# A minibinder against an L7Ae-family ribosomal protein

The binder covered a largely helical surface near the N-terminus of a ribosomal L7Ae/L30e/S12e/Gadd45 domain-containing protein from Erysipelotrichaceae. Leucines and a phenylalanine formed a hydrophobic patch there, bordered by polar and charged side chains.

Target sequence: MPADQILSLAQLCIKTGRYAKGDALLPSIQKEQARCVLVSDGCGANRAKKIQDKCAFYHIALIKLPAWQFDAISSKVNGAVAILDPGFASGIIKAALRKQNDPEIELFNLPELTNPKTSQ

Starting binder, 68 residues: DVVSEMQEILQNIKDAIEKRDADSARRYIDEFEYELETNRHEFSEEEYIEYSEIHDVAKSYYEEHFAQ

Folding the sequences together gives this model.
Amino acid sequence: MPADQILSLAQLCIKTGRYAKGDALLPSIQKEQARCVLVSDGCGANRAKKIQDKCAFYHIALIKLPAWQFDAISSKVNGAVAILDPGFASGIIKAALRKQNDPEIELFNLPELTNPKTSQ
Amino acid sequence: DVVSEMQEILQNIKDAIEKRDADSARRYIDEFEYELETNRHEFSEEEYIEYSEIHDVAKSYYEEHFAQ
Repeated sequence: MPADQILSLAQLCIKTGRYAKGDALLPSIQKEQARCVLVSDGCGANRAKKIQDKCAFYHIALIKLPAWQFDAISSKVNGAVAILDPGFASGIIKAALRKQNDPEIELFNLPELTNPKTSQ
Repeated sequence: DVVSEMQEILQNIKDAIEKRDADSARRYIDEFEYELETNRHEFSEEEYIEYSEIHDVAKSYYEEHFAQ
């Protein structure tokens, strides 16, 4: 079984307290504090669209996850969560890029895969 | 099995961070690395990469927020 790096890092980040949910989520995007945003495919369509539009405007990585995966992150978050820690966000983004061909995961505003040839 | 062991250590890291228990967090992060490398041959390439990156992020967070 894969280690599920997205889930593991999101769970860890929630334990650190460096996340935004509910009414704090959109402000964290607008203030450019969010480093990536996770959205459940079970999130209401109007809410998901608003989050996605804001992430596109502010150029913040957004990852849509199947509900079964999102729901395992934390009982404290519903539908969507912003990751505020750069390190956790970077690790989540790396894992998401490795899954870019997975039909259950949708990626928006992620940086191009920047794996230049071996650094010298 | 080895994946179950890694998930158990990861849970201990989560619990230590939630409690702000620096000594436990350090020990479990070190244990995670030790078990990962000692059992390297038992992981698929994907499993090893993912556990290595989970460890690197957790360790960097610990060093920034607890080791001072």

The starting binder's helix 1 lay against target Gln11, Leu12, Lys15 and Thr16, while its helix 3 ran from target Met1 past Gln5, Leu9 and Arg98 to Phe88. Structures and effects on binding were all computed, not measured. Every swap was in the binder, and each mutant was built on and compared with the incumbent, the best design so far.

## 1. p.Arg20Lys, p.Glu46Ala, p.Ile49Pro, p.Tyr51His

Carrying these swaps, the binder was probably much weaker than the starting design, and no reliable pose emerged. Loop residue Arg20 had hydrogen-bonded to the backbone of target Lys15 and Thr16, which lysine may do less well. In helix 3, Tyr51 had rested on target Ala3, while Glu46 and Ile49 only grazed the target. Proline could, however, have distorted that helix.

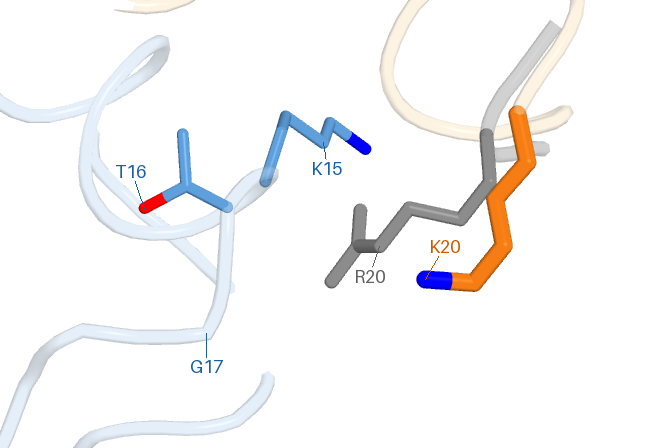
The p.Arg20Lys swap by target Lys15, Thr16 and Gly17, with the old side chain gray, the new one orange and target residues blue. Only one of the repeated predictions is pictured each time, with dashes for its possible hydrogen bonds; only those that persist from model to model count as bonds in the text.

## 2. p.Ile13Leu, p.Arg20Glu, p.Glu50Lys, p.Val57Glu

This mutant was a far weaker predicted hit than the incumbent and could not be placed with confidence. Ile13 had touched target Leu12, and Glu50 target Ala3 and Gln5. Glutamate at 20 could not donate arginine's hydrogen bonds, and at 57 it put a charge where valine had met target Leu9 and Phe88. Either could have been costly.

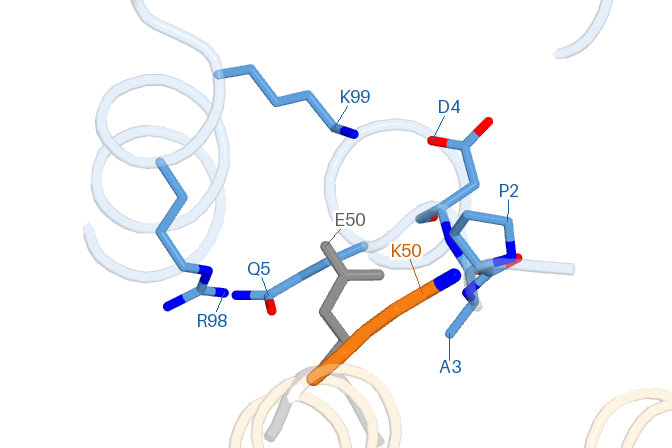
The p.Glu50Lys swap, overlaid on the earlier pose, near target Gln5, Arg98 and Lys99.

## 3. p.Lys14Met, p.Ile17Val, p.Val57Ile, p.Glu64Arg

Swapped into the incumbent, this set boosted predicted binding, and the mutant took its place. In helix 1, Met14 gave up lysine's hydrogen bond to target Gln11 but packed along target Ser8, Gln11, Leu12 and Lys15, and Val17 added target Leu12 to its neighbours. In helix 3, Ile57 reached target Gly87 as well as Leu9 and Phe88. Arg64 formed a salt bridge with target Asp85, where glutamate had found no partner. Some packing by binder Leu10, Tyr51 and Ile54 was lost. Hydrophobic fit and charge pairing may both have helped.

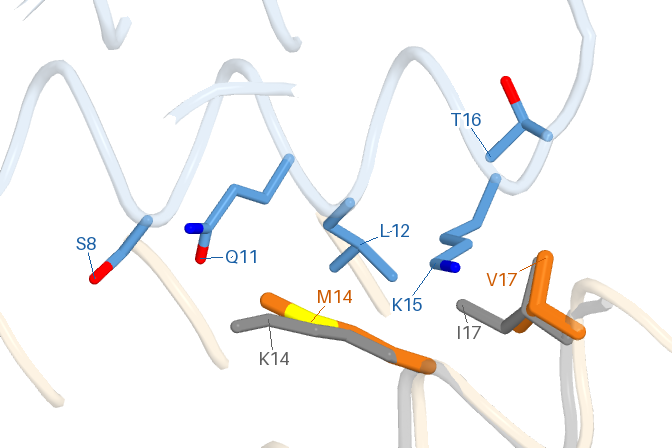
The p.Lys14Met and p.Ile17Val swaps against target Ser8, Gln11, Leu12, Lys15 and Thr16.

## 4. p.Ser4Arg, p.Gln11Asn, p.Tyr34Phe, p.Lys59Leu

With these swaps, the binder was probably stronger than the incumbent, and all were carried forward. The positions were spread over the three helices, and none held a steady target contact before or after, so contacts did not explain the gain.

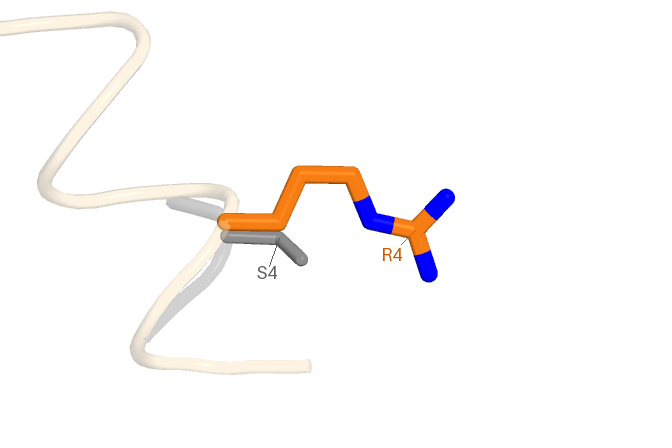
The p.Ser4Arg swap, with no target residue near enough to draw.

## 5. p.Glu50Asp, p.Tyr51Asp

The double mutant was a weaker predicted hit than the incumbent. Asp50 kept glutamate's backbone hydrogen bond to target Gln5 and its salt bridge with target Arg98. Asp51 lost tyrosine's light touch on target Met1, and binder Glu47 stopped packing on target Pro2. The grip on the target's N-terminus may have loosened; aspartate is also a poor helix former.

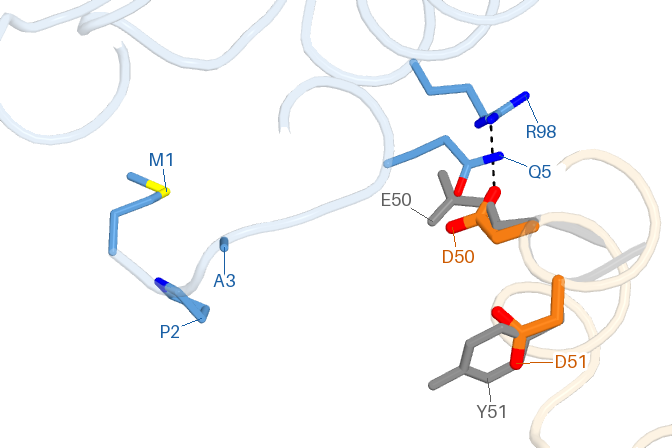
The p.Glu50Asp and p.Tyr51Asp swaps near target Met1, Pro2, Gln5 and Arg98.

## 6. p.Val17Asp, p.Glu18Gln, p.Arg20Gln, p.Glu53Trp

Introduced together, these swaps severely impaired predicted binding and left no trustworthy pose. Val17, Glu18 and Arg20 had all engaged target Lys15, with Glu18 also pairing with target Lys76. Glu53 had bonded to target Gln5 and Arg98. The mutant neutralised both acids and put a charge at a packing position, plausibly weakening both helices' hold.

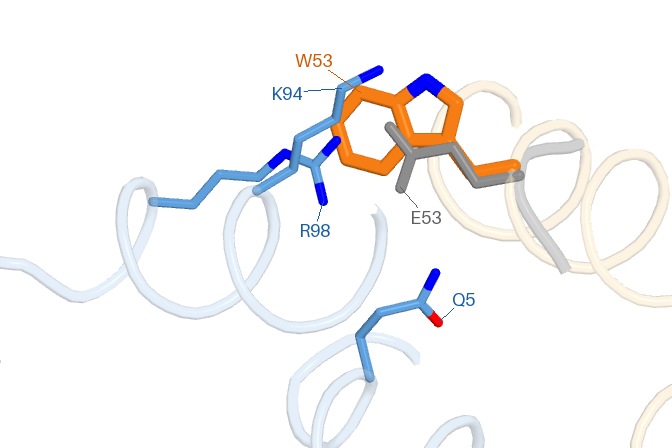
The p.Glu53Trp swap, overlaid on the earlier pose, with target Gln5, Lys94 and Arg98.

## 7. p.Met14Leu, p.Val17Tyr, p.Glu50His, p.Ile54Leu

Carrying this set, the binder was probably much weaker than the incumbent, and its placement was uncertain. Met14 and Val17 had fitted around target Lys15, where a bulky tyrosine may have lacked room. Glu50 and Ile54 had flanked target Gln5, and histidine could not reproduce the salt bridge to target Arg98.

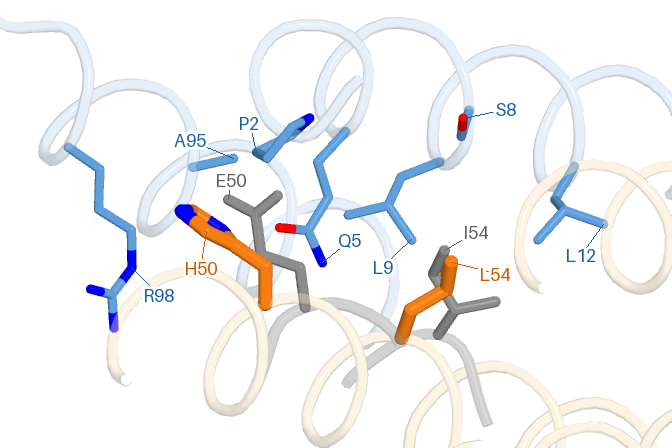
The p.Glu50His and p.Ile54Leu swaps near target Gln5, Ser8, Leu9 and Arg98.

## 8. p.Ile13Asp, p.Ile54Met

This pair gave a far weaker predicted hit than the incumbent, without a dependable pose. Ile13 had only brushed target Leu12, and Ile54 had packed against target Gln5. Such modest contacts hardly explained the drop, though aspartate might have disturbed the binder's own hydrophobic packing.

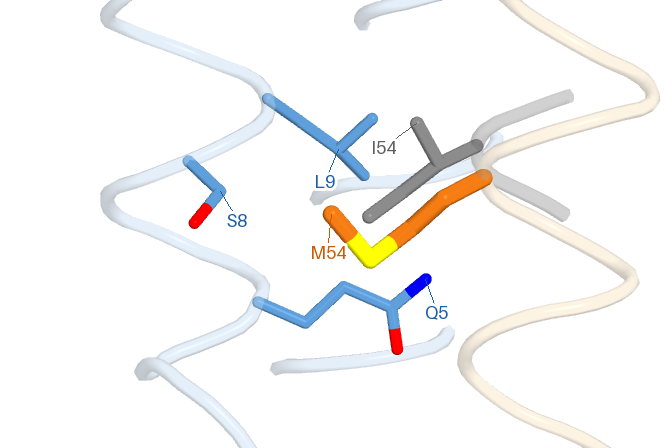
The p.Ile54Met swap beside target Gln5, Ser8 and Leu9.

## 9. p.Val2Ala, p.Phe66Met

Swapped into the incumbent, these changes strengthened predicted binding, and both were kept. The positions lay near the binder's two ends and had no steady target contact in either form. Binder Tyr61 and His65 newly packed against target Arg18, however, suggesting an indirect effect on how the end of helix 3 sat.

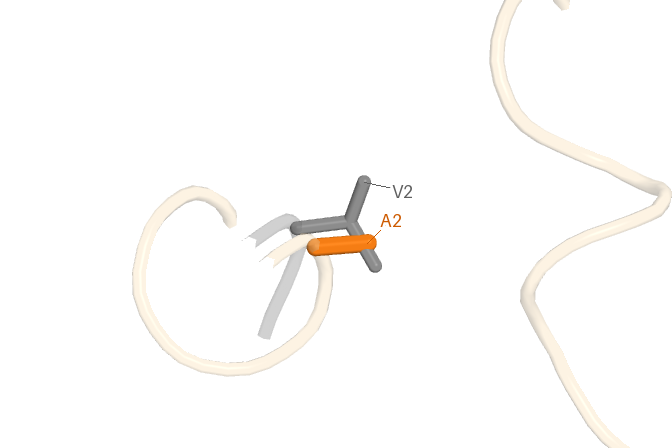
The p.Val2Ala swap, with no target residue within drawing range.

## 10. p.Arg40Lys, p.Tyr51Phe

With these swaps, the binder was probably about as strong as the incumbent, which stayed. Position 40, in helix 2, remained clear of the target. The ring at 51 exchanged packing on target Pro2 for Met1, so tyrosine's hydroxyl appeared dispensable.

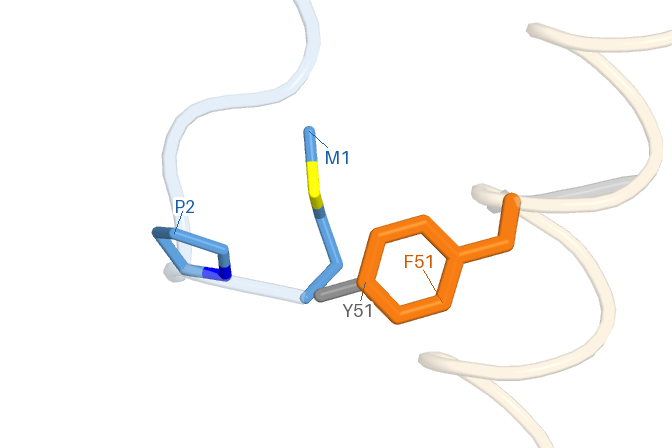
The p.Tyr51Phe swap next to target Met1 and Pro2.

## 11. p.Glu50Leu, p.Tyr51Phe, p.Ile57Leu, p.Arg64Lys

This mutant was a much weaker predicted hit than the incumbent, and no convincing complex was modelled. Phe51 had been tolerated in mutant 10, which pointed toward the other swaps. Leu50 could not pair with target Arg98, and lysine might have met target Asp85 less well than arginine. Leucine, branched differently from Ile57, may have fitted poorly against target Leu9, Gly87 and Phe88.

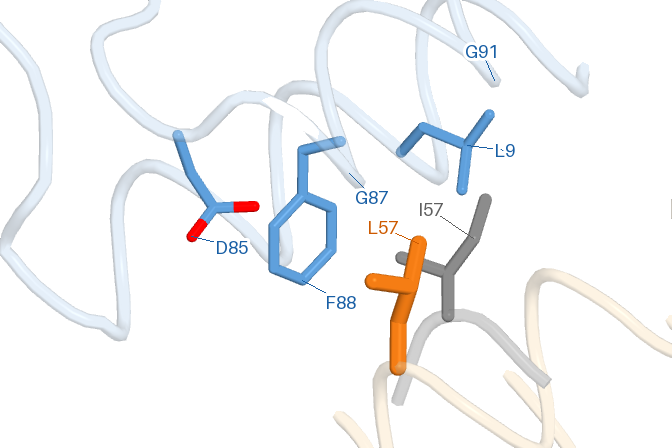
The p.Ile57Leu swap among target Leu9, Asp85, Gly87, Phe88 and Gly91.

## 12. p.Arg20Asn, p.Glu47Leu, p.Ile49Ala, p.Glu50Leu

Placed in the incumbent, these swaps sharply reduced predicted binding. Asn20 lost the hydrogen bonds to the backbone of target Lys15 and Thr16, and Leu47 lost the one to target Met1, merely skimming target Ala3. Ala49 no longer brushed target Arg98, while Leu50 still packed there without a salt bridge. New contacts from binder Tyr51, Ile54 and His65 apparently could not replace the polar anchors.

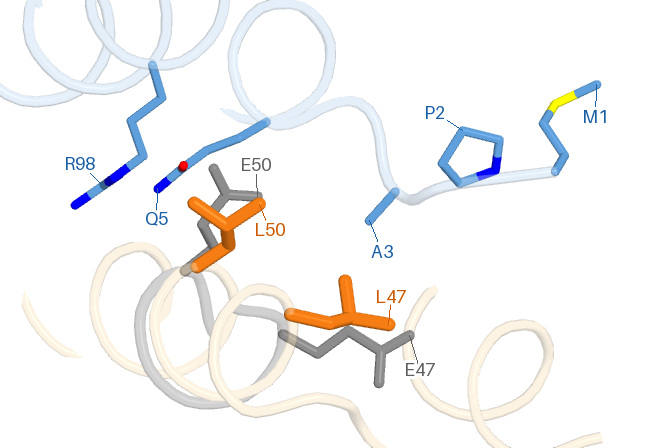
The p.Glu50Leu and p.Glu47Leu swaps near target Met1, Ala3, Gln5 and Arg98.

## 13. p.Glu18Ile, p.Glu47Leu, p.Glu50Lys, p.Glu53Ala

Carrying these swaps, the binder was probably far weaker than the incumbent, with no credible pose. Glu18 had paired with target Lys15, Glu47 had bonded to the backbone of target Met1, and Glu50 and Glu53 had shared target Arg98. Removing these acids and setting a lysine near that arginine likely spoiled the charge match.

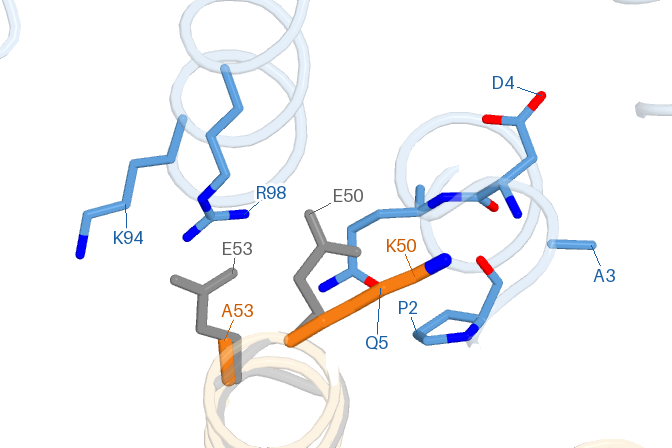
The p.Glu50Lys and p.Glu53Ala swaps, overlaid on the earlier pose, near target Gln5, Lys94 and Arg98.

## 14. p.Val3Leu, p.Glu53Leu

The binder with this pair was a much weaker predicted hit than the incumbent. Leu3, in helix 1, barely reached target Met1, on which valine had packed. Leu53 leaned on target Lys94 instead of bonding to target Gln5 and Arg98. Binder Glu50 also lost Arg98, and Ile57 lost target Gly87, although Ile54 gained target Leu9. Glu53 may therefore have organised the surrounding polar network.

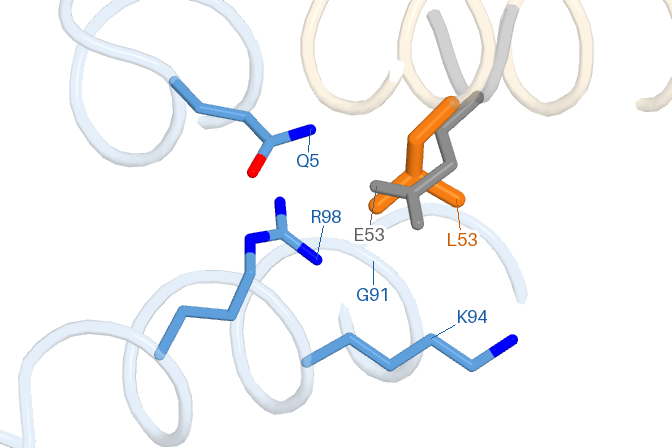
The p.Glu53Leu swap with target Gln5, Gly91, Lys94 and Arg98.

## 15. p.Ile13Tyr, p.Ile49Phe, p.Tyr61Phe, p.Arg64Glu

Swapped into the incumbent, this set greatly impaired predicted binding. Tyr13 and Phe49 turned glancing contacts with target Leu12 and Arg98 into packing, and Phe61 stayed on target Thr16, Arg18 and Phe88. Glu64 lost the salt bridge to target Asp85, and like charges there may have outweighed the added packing and a new hydrogen bond from binder His65 to target Arg18.

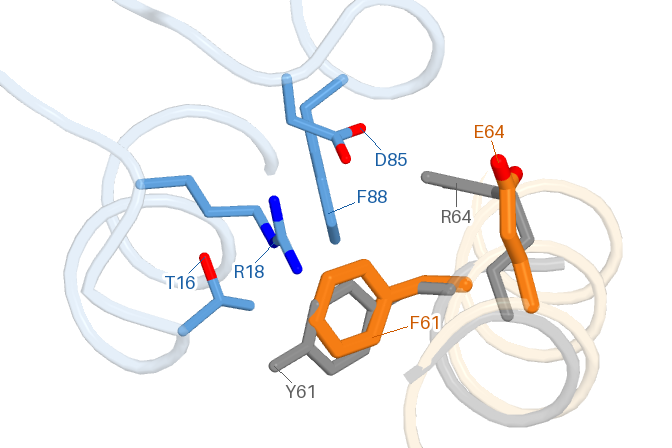
The p.Tyr61Phe and p.Arg64Glu swaps near target Thr16, Arg18, Asp85 and Phe88.

## 16. p.Ile13Leu, p.Ile49Leu, p.Glu50Gln, p.Arg64Ile

With these swaps, the binder was probably comparable to the incumbent, which was retained. Gln50 and Ile64 gave up the salt bridges to target Arg98 and Asp85, so neither bridge was indispensable. Gln50 hydrogen-bonded to the backbone of target Gln5, while Leu13 and Leu49 packed on target Leu12 and Arg98. Those contacts, with new packing by binder Tyr51 and Ile54, may have compensated.

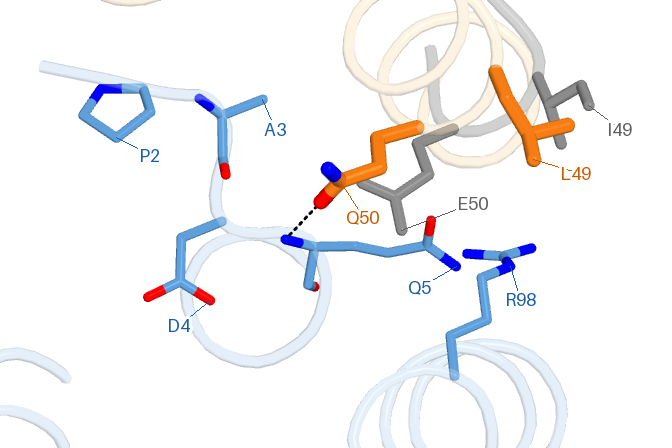
The p.Glu50Gln and p.Ile49Leu swaps beside target Ala3, Gln5 and Arg98.

## 17. p.Glu47Ile, p.Tyr51Phe, p.Glu53His, p.Arg64Ala

This mutant was a far weaker predicted hit than the incumbent and lacked a reliable pose. Phe51 and an uncharged residue at 64 had each appeared in tolerated mutants. The likelier causes were the loss of Glu47, which had held target Met1 and Pro2, and of Glu53, which had linked target Gln5 and Arg98.

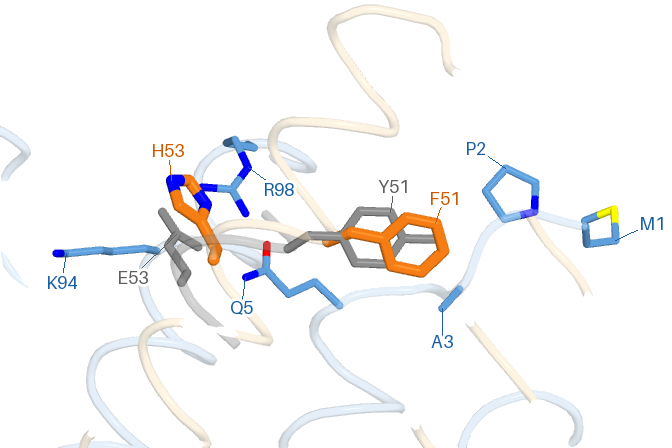
The p.Glu53His and p.Tyr51Phe swaps near target Met1, Pro2, Gln5 and Arg98.

## 18. p.Val3Ala, p.Val17Ala, p.Ile54Arg, p.His65Arg

Introduced into the incumbent, these swaps strongly reduced predicted binding, and the pose shifted. Ala3 lost target Met1, and Ala17 lost target Leu12, Lys15 and Thr16. Arg54 hydrogen-bonded to target Gln5 and packed on target Ser8 and Leu9, but Arg65 brought a like charge near target Arg18, where histidine had packed. Binder Met14 moved from its patch to target Phe88, suggesting that helix 1 had slipped out of register.

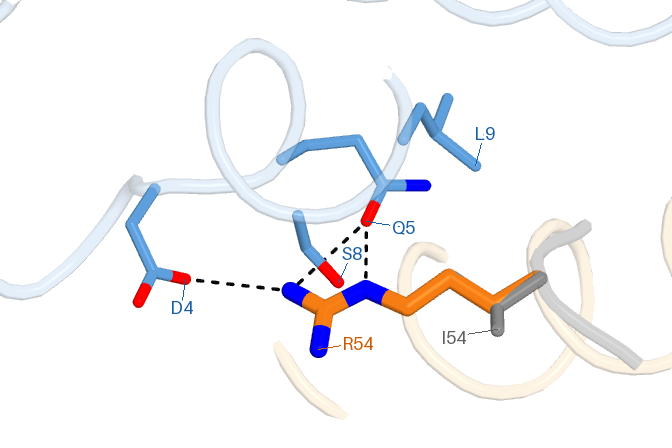
The p.Ile54Arg swap by target Asp4, Gln5, Ser8 and Leu9.

## The best design and what the target wanted

Mutant 9 was the best overall, with a confidently modelled interface and far better predicted binding than the start. It combined the swaps of mutants 3, 4 and 9.

Final sequence: DAVREMQEILNNIMDAVEKRDADSARRYIDEFEFELETNRHEFSEEEYIEYSEIHDIALSYYERHMAQ

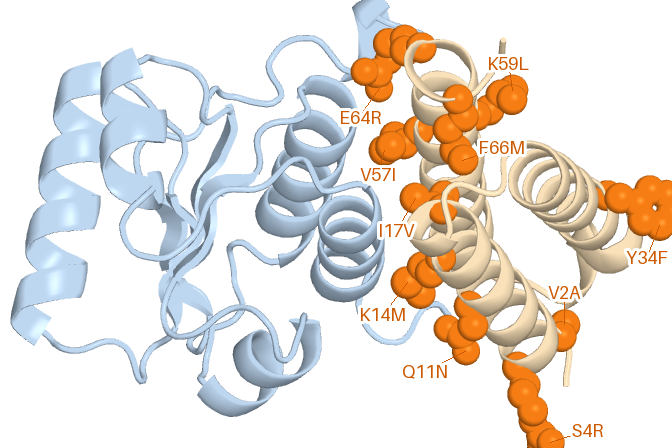
The final complex, with the target pale blue, the binder pale orange and side chains changed from the start as orange spheres.

The predictions favored a hydrophobic centre with polar anchors around it, although no swap was tested alone. Binder Met14 and Val17 covered target Leu12 and Lys15, while Ile57 and Tyr61 covered target Phe88. Moderately sized aliphatic side chains suited binder positions 17, 54 and 57, and an aromatic ring suited 51, by the target's N-terminus.

At the rim, the predictions favored binder Arg20 donating hydrogen bonds to the backbone of target Lys15 and Thr16, and glutamates at 18, 47 and 53 facing target Lys15, Met1 and the Gln5–Arg98 pair, respectively. Every mutant replacing one of these fared much worse. Binder Glu50 and Arg64 supplied salt bridges to target Arg98 and Asp85, but could give way to glutamine and isoleucine when packing increased elsewhere.

The predictions argued against charges at binder positions 13, 17, 54 and 57, a much larger or smaller residue at 17, proline within helix 3, and like charges facing target Arg18, Asp85 or Arg98.